# Fitting a helical minibinder against the loops of a transposase

A protein surface made mostly of loops poses an awkward chemical problem. Greasy side chains sit among charges and exposed backbone, and a binder has to cover the former without stranding the latter away from water. Here the surface belongs to an IS200/IS605 family transposase from the Terrabacteria group, and its partner is an 82-residue minibinder with two helices.

Target: MRRNFTQLYVHLVWATWDRLPLITPEIQEPIYNVIAYECEQMGCRLVAIGGIEDHVHVLAGFPPNLAISDLVKQIKGSSSHCTNHQIKPDAFFKWQGSYGAFTVNLQELEGVAAYIKNQAKHHRQNTQRPNWELASPSVASPNK

Starting binder: SEEEEDEEDKAEVAELKGDVKQAERILERLARRLERMRREGADGAAIEKTEADYEMILRIYEHVVRKIAMLEARLRARRARQ

Predicted complex (target, then binder):
Amino acid sequence: MRRNFTQLYVHLVWATWDRLPLITPEIQEPIYNVIAYECEQMGCRLVAIGGIEDHVHVLAGFPPNLAISDLVKQIKGSSSHCTNHQIKPDAFFKWQGSYGAFTVNLQELEGVAAYIKNQAKHHRQNTQRPNWELASPSVASPNK
Amino acid sequence: SEEEEDEEDKAEVAELKGDVKQAERILERLARRLERMRREGADGAAIEKTEADYEMILRIYEHVVRKIAMLEARLRARRARQ
């Protein structure tokens, strides 16, 4: 791994359970901090994190030996547990079971990062990229 | 397969039933907190905030309960076809 050259970037997206608006202002910064911490602990390089009250986007560089599903399982489990037991135990918090994952080439990296960091603006202005908002298979069907 | 769909639905129901219990515990904590706040003459804005939190959890609780009912109805419908 350290003796190889890799440029493996993945854009991840997933929602709160049933897309309920569970990522309140009180929860957002602490839950993003947990997600960022877990990315680093699993050997990823966090490039960007962002979202609104019902979903989150993560752009990360991956080591070649880490399965995407393993990262997602770890960060969902840890961030949900931390929210329910430490950050705000009086708030109900739950993630959906699925996620979207998209490869990102190096030339796109800066643009995808900017998109992720400006999530509230994109959703207010209806400028979101529909293909990058796909968090489950049922949403993908209409564009066939 | 229908067997895989049944097992997925059963697992989701079990998970959601745990979520119901979590929501019930939160509602109980908030209710006890509201009782203390009113008894001790807490600030009106703080009471209103806690009431809003309670109402939010109550709506989530009701939503989860409806989802369980829907999944259980789906399971019954599949078993009736067998």

All structures are computed, and each effect comes from comparing predicted interfaces rather than from measurement. Each mutant is built on the parent sequence, the best design so far, and its mutations carry forward only if it improves on that parent.

## 1. R29W and I60R

On helix 1, binder Arg29 forms a salt bridge with target Asp90 and hydrogen-bonds to the backbone of target Pro89. On helix 2, binder Ile60 rests against target Phe92. The predicted effect of replacing both is strongly unfavorable for binding.

The mutant cannot be placed reliably on the target. Lost polar bonds or a charge beside the aromatic ring could each be responsible.

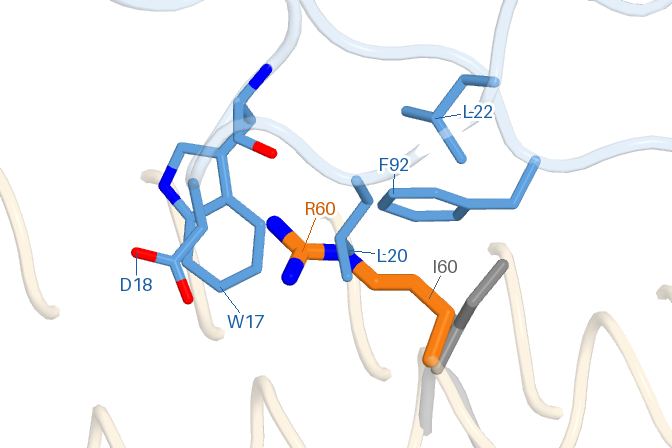
I60R overlaid on the parent's pose near target Trp17, Asp18, Leu20, Leu22 and Phe92, with the old side chain gray, the new one orange and the target blue. Only one of the repeated predictions is pictured each time, with dashes for its possible hydrogen bonds; the text goes by what most predictions agree on, which may be fewer bonds.

## 2. D19A and K67Q

Binder Asp19 touches target Phe92 and pairs with target Lys94, while binder Lys67 lies against target Trp17. For the complex, this is predicted to be a sharply affinity-reducing change.

No dependable binding mode emerges. The missing salt bridge is a plausible cause, though neither mutation is tested alone.

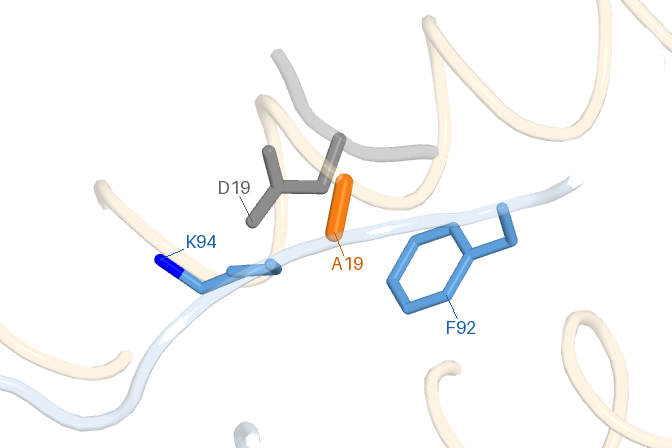
D19A beside target Phe92 and Lys94.

## 3. I60E

Binder Ile60, which contacts target Phe92, now changes by itself. Relative to the parent sequence, I60E greatly weakens the modelled association.

The binder's placement becomes uncertain. A carboxylate probably pays too much to shed its water in this nonpolar spot.

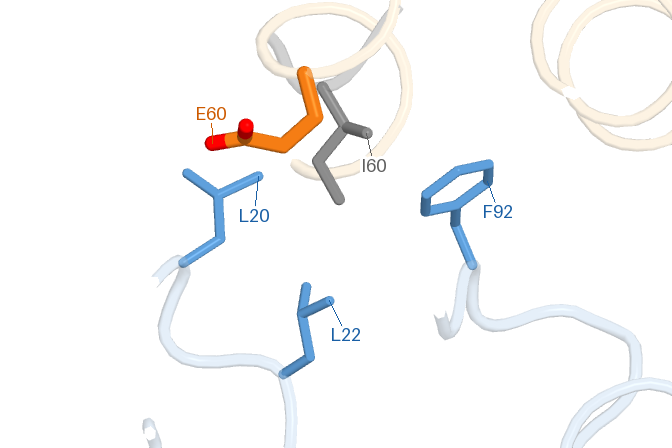
I60E overlaid on the parent's pose near target Leu20, Leu22 and Phe92.

## 4. E15Y

Binder Glu15, on helix 1, forms a salt bridge with target Lys94. According to the model, E15Y likely has little effect on binding.

The tyrosine leans on that lysine instead, and binder Lys67 gains a salt bridge to target Asp18. The gains may offset the loss.

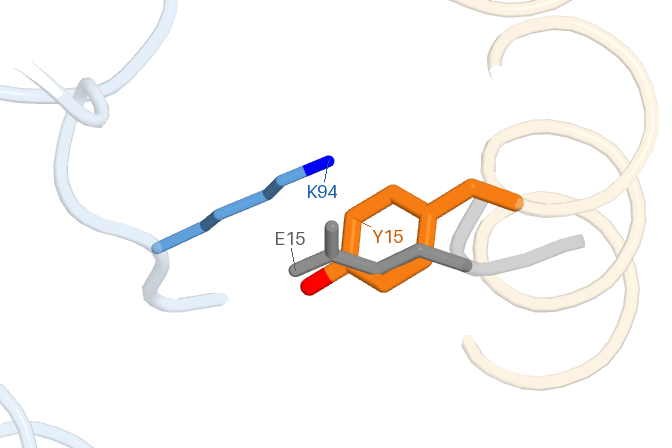
E15Y beside target Lys94.

## 5. K67E

This mutation reverses the charge of binder Lys67, the helix 2 neighbor of target Trp17. Its computed effect is unfavorable for binding.

There is no trustworthy pose to inspect, but repulsion from nearby target Asp18 is a reasonable guess.

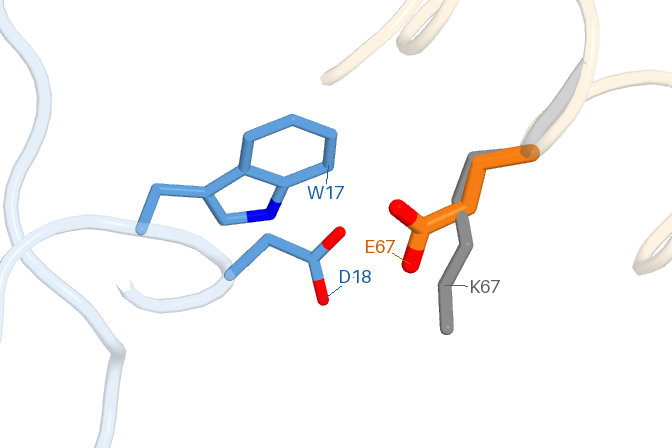
K67E overlaid on the parent's pose near target Trp17 and Asp18.

## 6. K67S

The same binder lysine, against target Trp17, becomes a small, uncharged serine. K67S is predicted to be an affinity-neutral change.

Serine still touches the ring. This suggests that glutamate's trouble comes from its negative charge, and that lysine itself is dispensable.

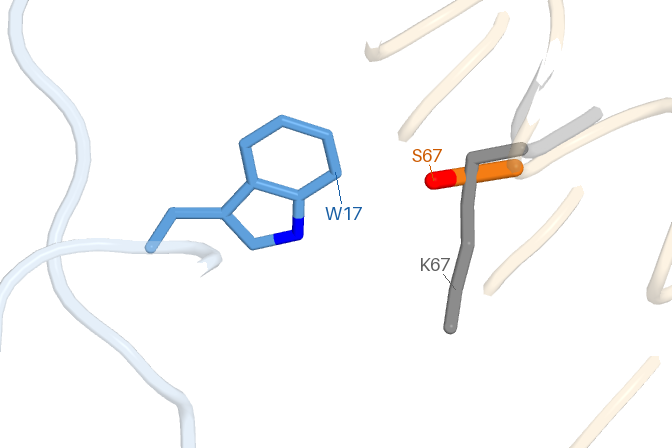
K67S beside target Trp17.

## 7. A23L

Binder Ala23, on helix 1, only grazes target Phe92. Compared with the parent sequence, A23L greatly strengthens the predicted association.

Leucine reaches far enough to settle against the ring, probably filling a gap and burying more nonpolar surface. This mutant becomes the parent sequence.

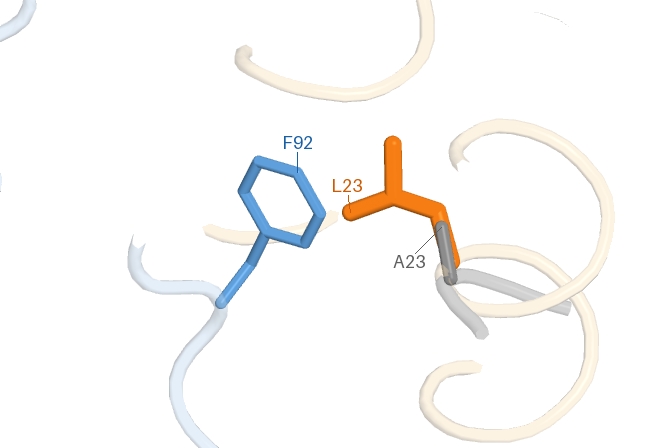
A23L beside target Phe92.

## 8. M56F

Binder Met56, on helix 2, just brushes target Pro21. The model suggests that M56F leaves binding about where it was.

Phenylalanine contacts target Pro21 and Thr24, while binder Asp53 ends up near the like-charged target Glu26. Repulsion may cancel the added packing, or this patch may offer little.

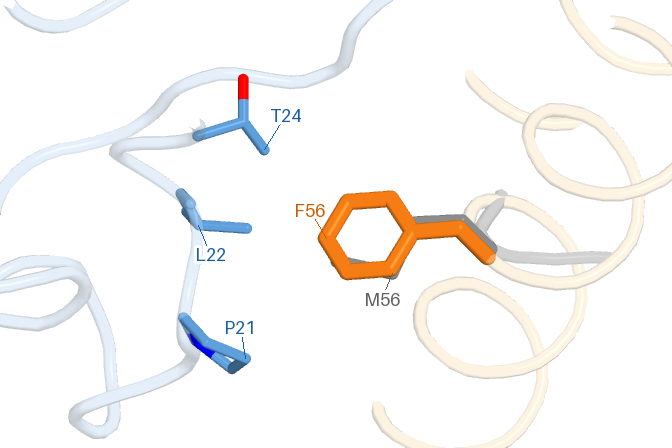
M56F near target Pro21, Leu22 and Thr24.

## 9. M56Q and I57L

Binder Met56 skims target Pro21, and its neighbor Ile57 sits on target Ala91. The expected effect of this pair is neutral for binding.

Gln56 scarcely reaches target Pro21 and Thr24, while Leu57 touches target Ala91 and Phe92. Trading one aliphatic side chain for another presumably changes the chemistry little.

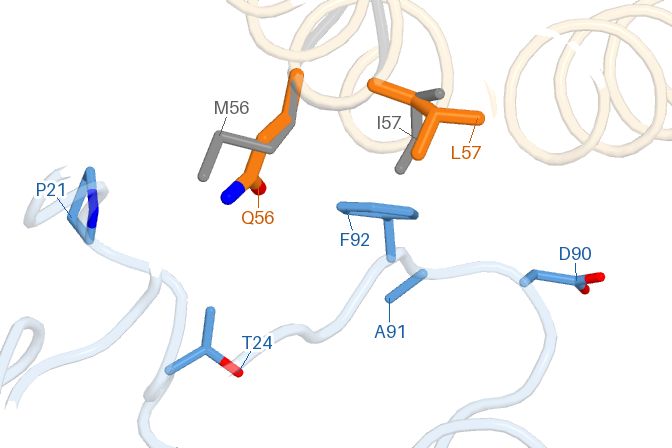
I57L and M56Q near target Pro21, Thr24, Asp90, Ala91 and Phe92.

## 10. L16F and I60F

Binder Leu16, on helix 1, meets target Trp17, and binder Ile60 now touches target Leu22 as well as Phe92. In the modelled complex, the two phenylalanines reduce affinity severely.

Both retain their partners, and Phe60 adds target Leu20, so the contacts do not explain the drop. The rigid rings may be too bulky for a good fit.

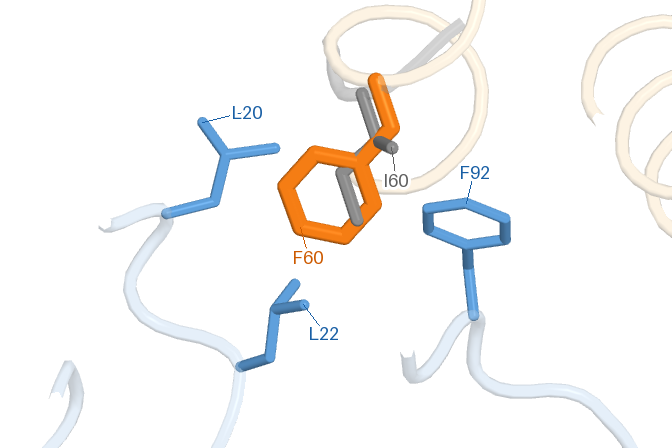
I60F among target Leu20, Leu22 and Phe92.

## 11. E15F and Q22V

On helix 1, binder Glu15 pairs with target Lys94 and binder Gln22 lies against target Phe92. Relative to the parent sequence, the predicted association hardly changes.

Phe15 finds no lasting partner, while Val22 keeps the contact with target Phe92. The salt bridge from position 15 appears expendable.

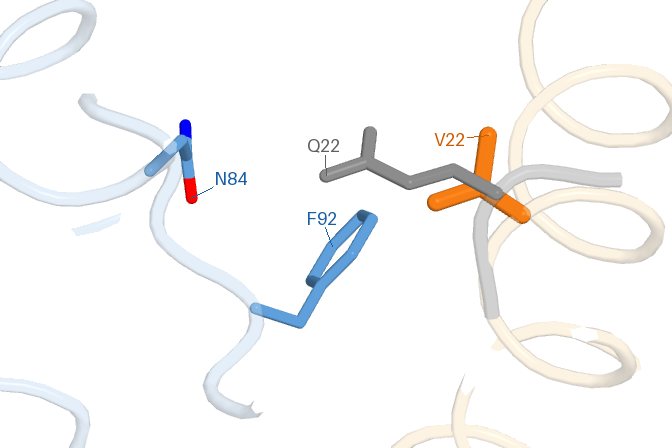
Q22V near target Asn84 and Phe92.

## 12. E15D and L16F

This mutant shortens binder Glu15, paired with target Lys94, and enlarges binder Leu16, against target Trp17. By the model's account, it likely diminishes binding.

Both contacts survive, and binder Gln22 gains a hydrogen bond to target Asn84. However, binder Lys49, Ile60 and His63 lose target Glu26, Leu22 and Leu20, respectively. With L16F present in two setbacks, its bulk is a suspect, though it is never isolated.

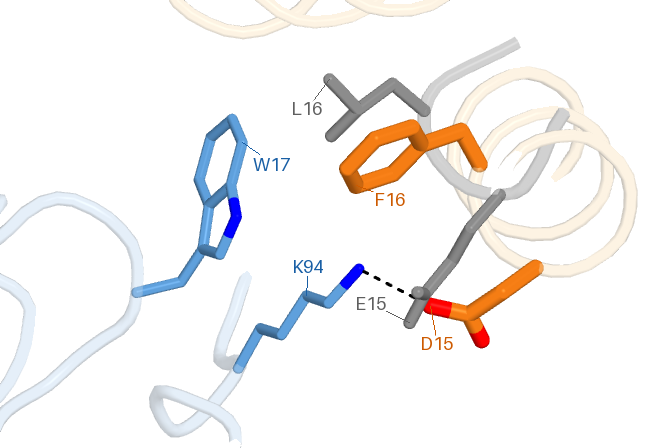
L16F and E15D near target Trp17 and Lys94.

## 13. L30K

Binder Leu30, on helix 1, rests against target Asp90. The predicted effect of L30K is unfavorable for binding.

Lysine forms a salt bridge with that aspartate and a hydrogen bond to its backbone. Meanwhile, binder Arg29 loses its bond to target Pro89, and binder Arg33 and Lys49 lose their bridges to target Asp90 and Glu26. A third positive charge seems to compete with the two arginines already there.

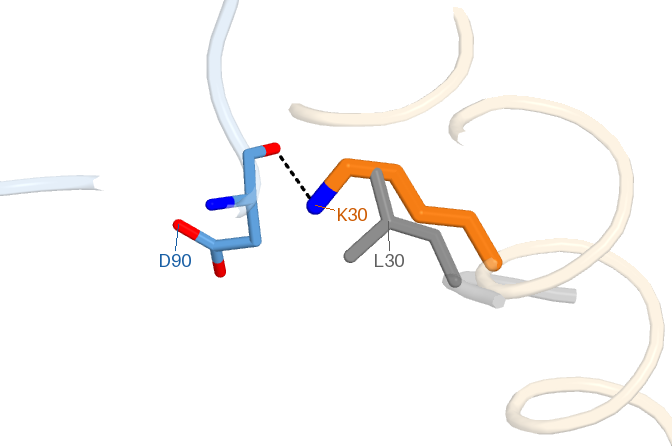
L30K beside target Asp90.

## 14. E15L

Leucine replaces binder Glu15, the partner of target Lys94. For the complex, E15L is computed to be affinity-neutral.

Leu15 makes no persistent contact. Binder Asp19 also pairs with that lysine, which may make a second acid redundant.

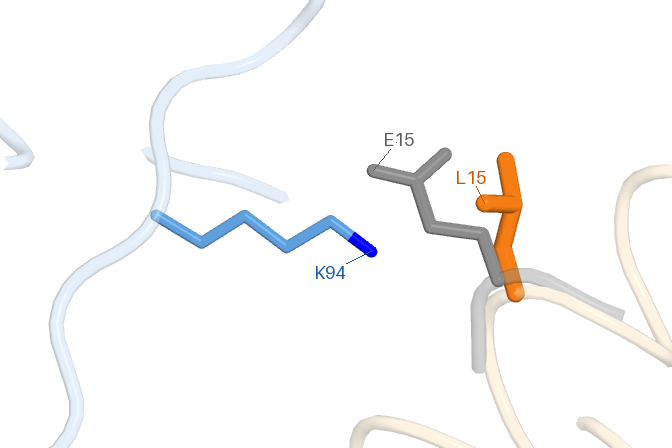
E15L near target Lys94.

## 15. D53E and I57Q

On helix 2, binder Asp53 forms a salt bridge with target Lys88, and binder Ile57 touches target Ala91. Against the parent sequence, the pair strengthens the modelled association.

Glu53 keeps the bridge, while Gln57 stays on target Ala91 and adds a hydrogen bond to the backbone of target Phe92. Binder Lys49 loses both its attraction to target Glu26 and its repulsive approach to target Lys88. Satisfying exposed loop backbone is an appealing explanation, but the two mutations cannot be separated. Both enter the parent sequence.

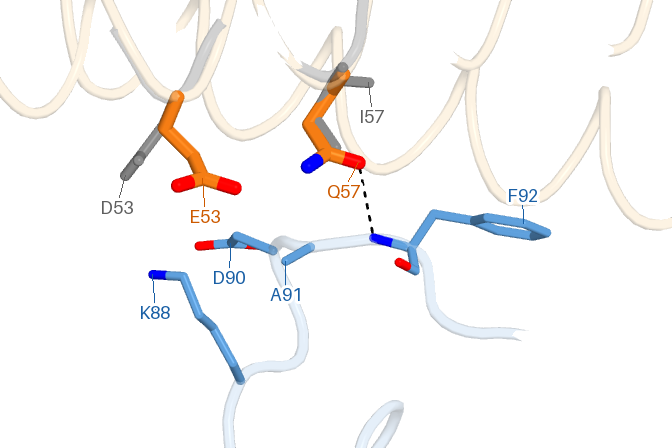
I57Q and D53E near target Lys88, Asp90, Ala91 and Phe92.

## 16. E3A

Binder Glu3, early in helix 1, has no stable contact with the target. The model indicates that E3A likely has no effect on binding.

Alanine is equally out of reach. Binder Ile26 picks up target Ala91, with no evident benefit.

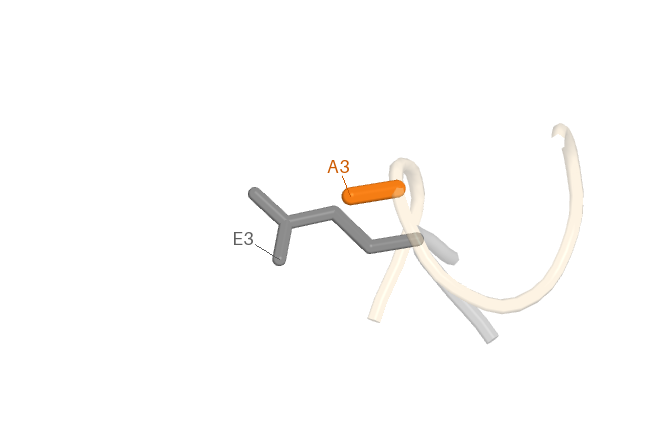
E3A, with no target residue close enough to draw.

## 17. R39A and V64A

Binder Arg39, on helix 1, has no regular target partner, whereas binder Val64, on helix 2, touches target Trp17. The computed effect is neutral for binding.

Ala39 remains unengaged, and Ala64 hardly reaches the ring. A new salt bridge between binder Lys67 and target Asp18 may compensate.

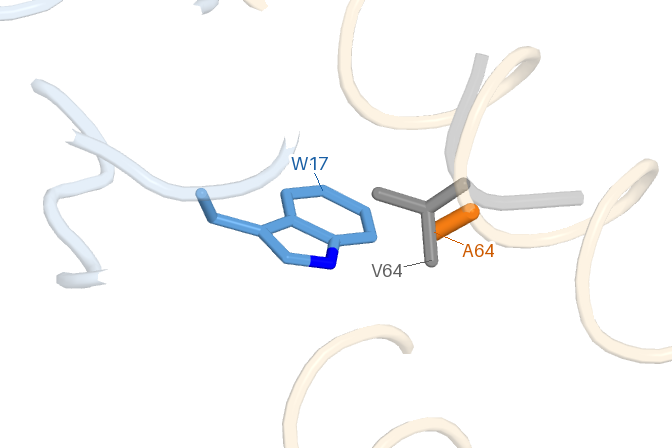
V64A beside target Trp17.

## 18. D19I and H63V

Binder Asp19 touches target Phe92 and pairs with target Lys94. Binder His63, on helix 2, contacts target Trp17, Asp18 and Leu20, hydrogen-bonding to the aspartate. The double mutation is predicted to reduce affinity.

Ile19 adds target Trp17 but cannot form the salt bridge, and Val63 only brushes target Asp18. Binder Ile60 also loses target Leu22. New contacts from binder Ile26 and Lys67 apparently cannot repay these losses.

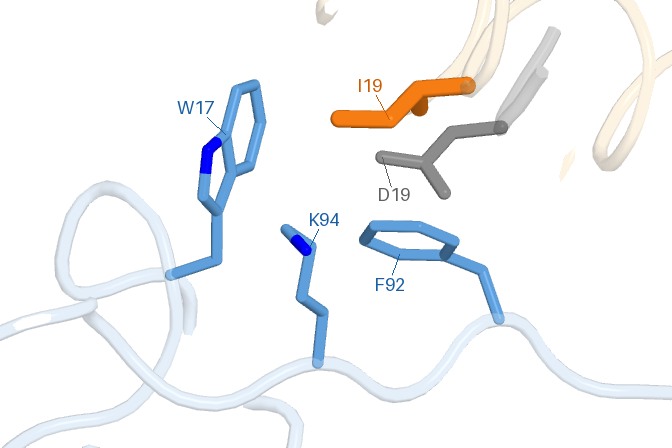
D19I near target Trp17, Phe92 and Lys94.

## 19. R74D

Binder Arg74, late in helix 2, makes no consistent target contact. Relative to the parent sequence, R74D leaves the predicted association essentially unaltered.

Aspartate finds no partner either, so the reversed charge is probably too distant to matter.

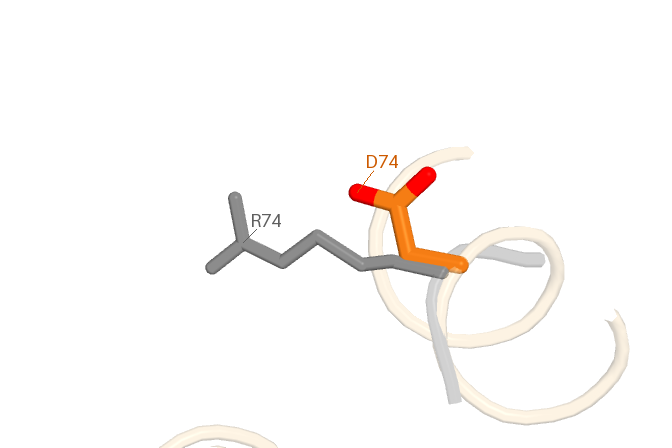
R74D, with no target residue close enough to draw.

## What this target wants from a binder

The best design comes from mutant 15 and carries A23L, D53E and I57Q. Its interface is modelled with confidence, and it is predicted to bind far better than the starting binder.

Final binder: SEEEEDEEDKAEVAELKGDVKQLERILERLARRLERMRREGADGAAIEKTEAEYEMQLRIYEHVVRKIAMLEARLRARRARQ

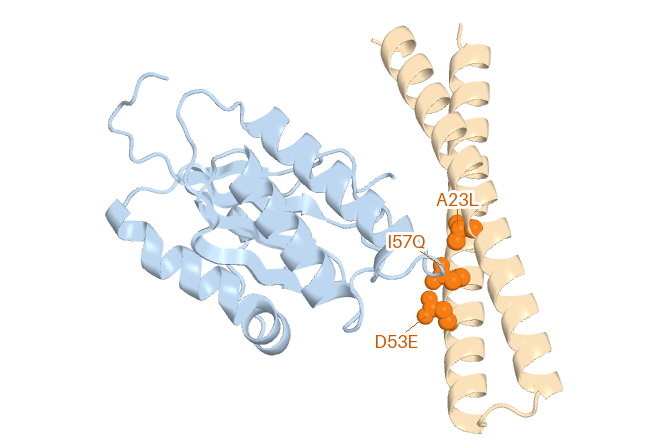
The final complex, with the target pale blue, the binder pale orange and the side chains that differ from the start as orange spheres.

Above all, the predictions favor aliphatic side chains around target Phe92: leucine at binder position 23 and isoleucine at 60. Around that core they favor matched polar partners. Binder Asp19 pairs with target Lys94, binder Arg29 and Arg33 with target Asp90, and binder Glu53 with target Lys88. Binder Gln57 hydrogen-bonds to the target's loop backbone, and binder His63 to target Asp18. Support for these polar roles comes mostly from paired mutations, so it is less certain.

Target Trp17 is covered by binder Leu16, His63, Val64 and Lys67, of which the last two tolerate smaller residues. Binder positions 15 and 56 accept varied chemistry.

The predictions argue against charge at binder position 60, an acid at 67, an extra lysine at 30 and, more tentatively, phenylalanine at 16 or 60. They favor added contacts that complete the cover over target Phe92 while preserving the polar bonds around it.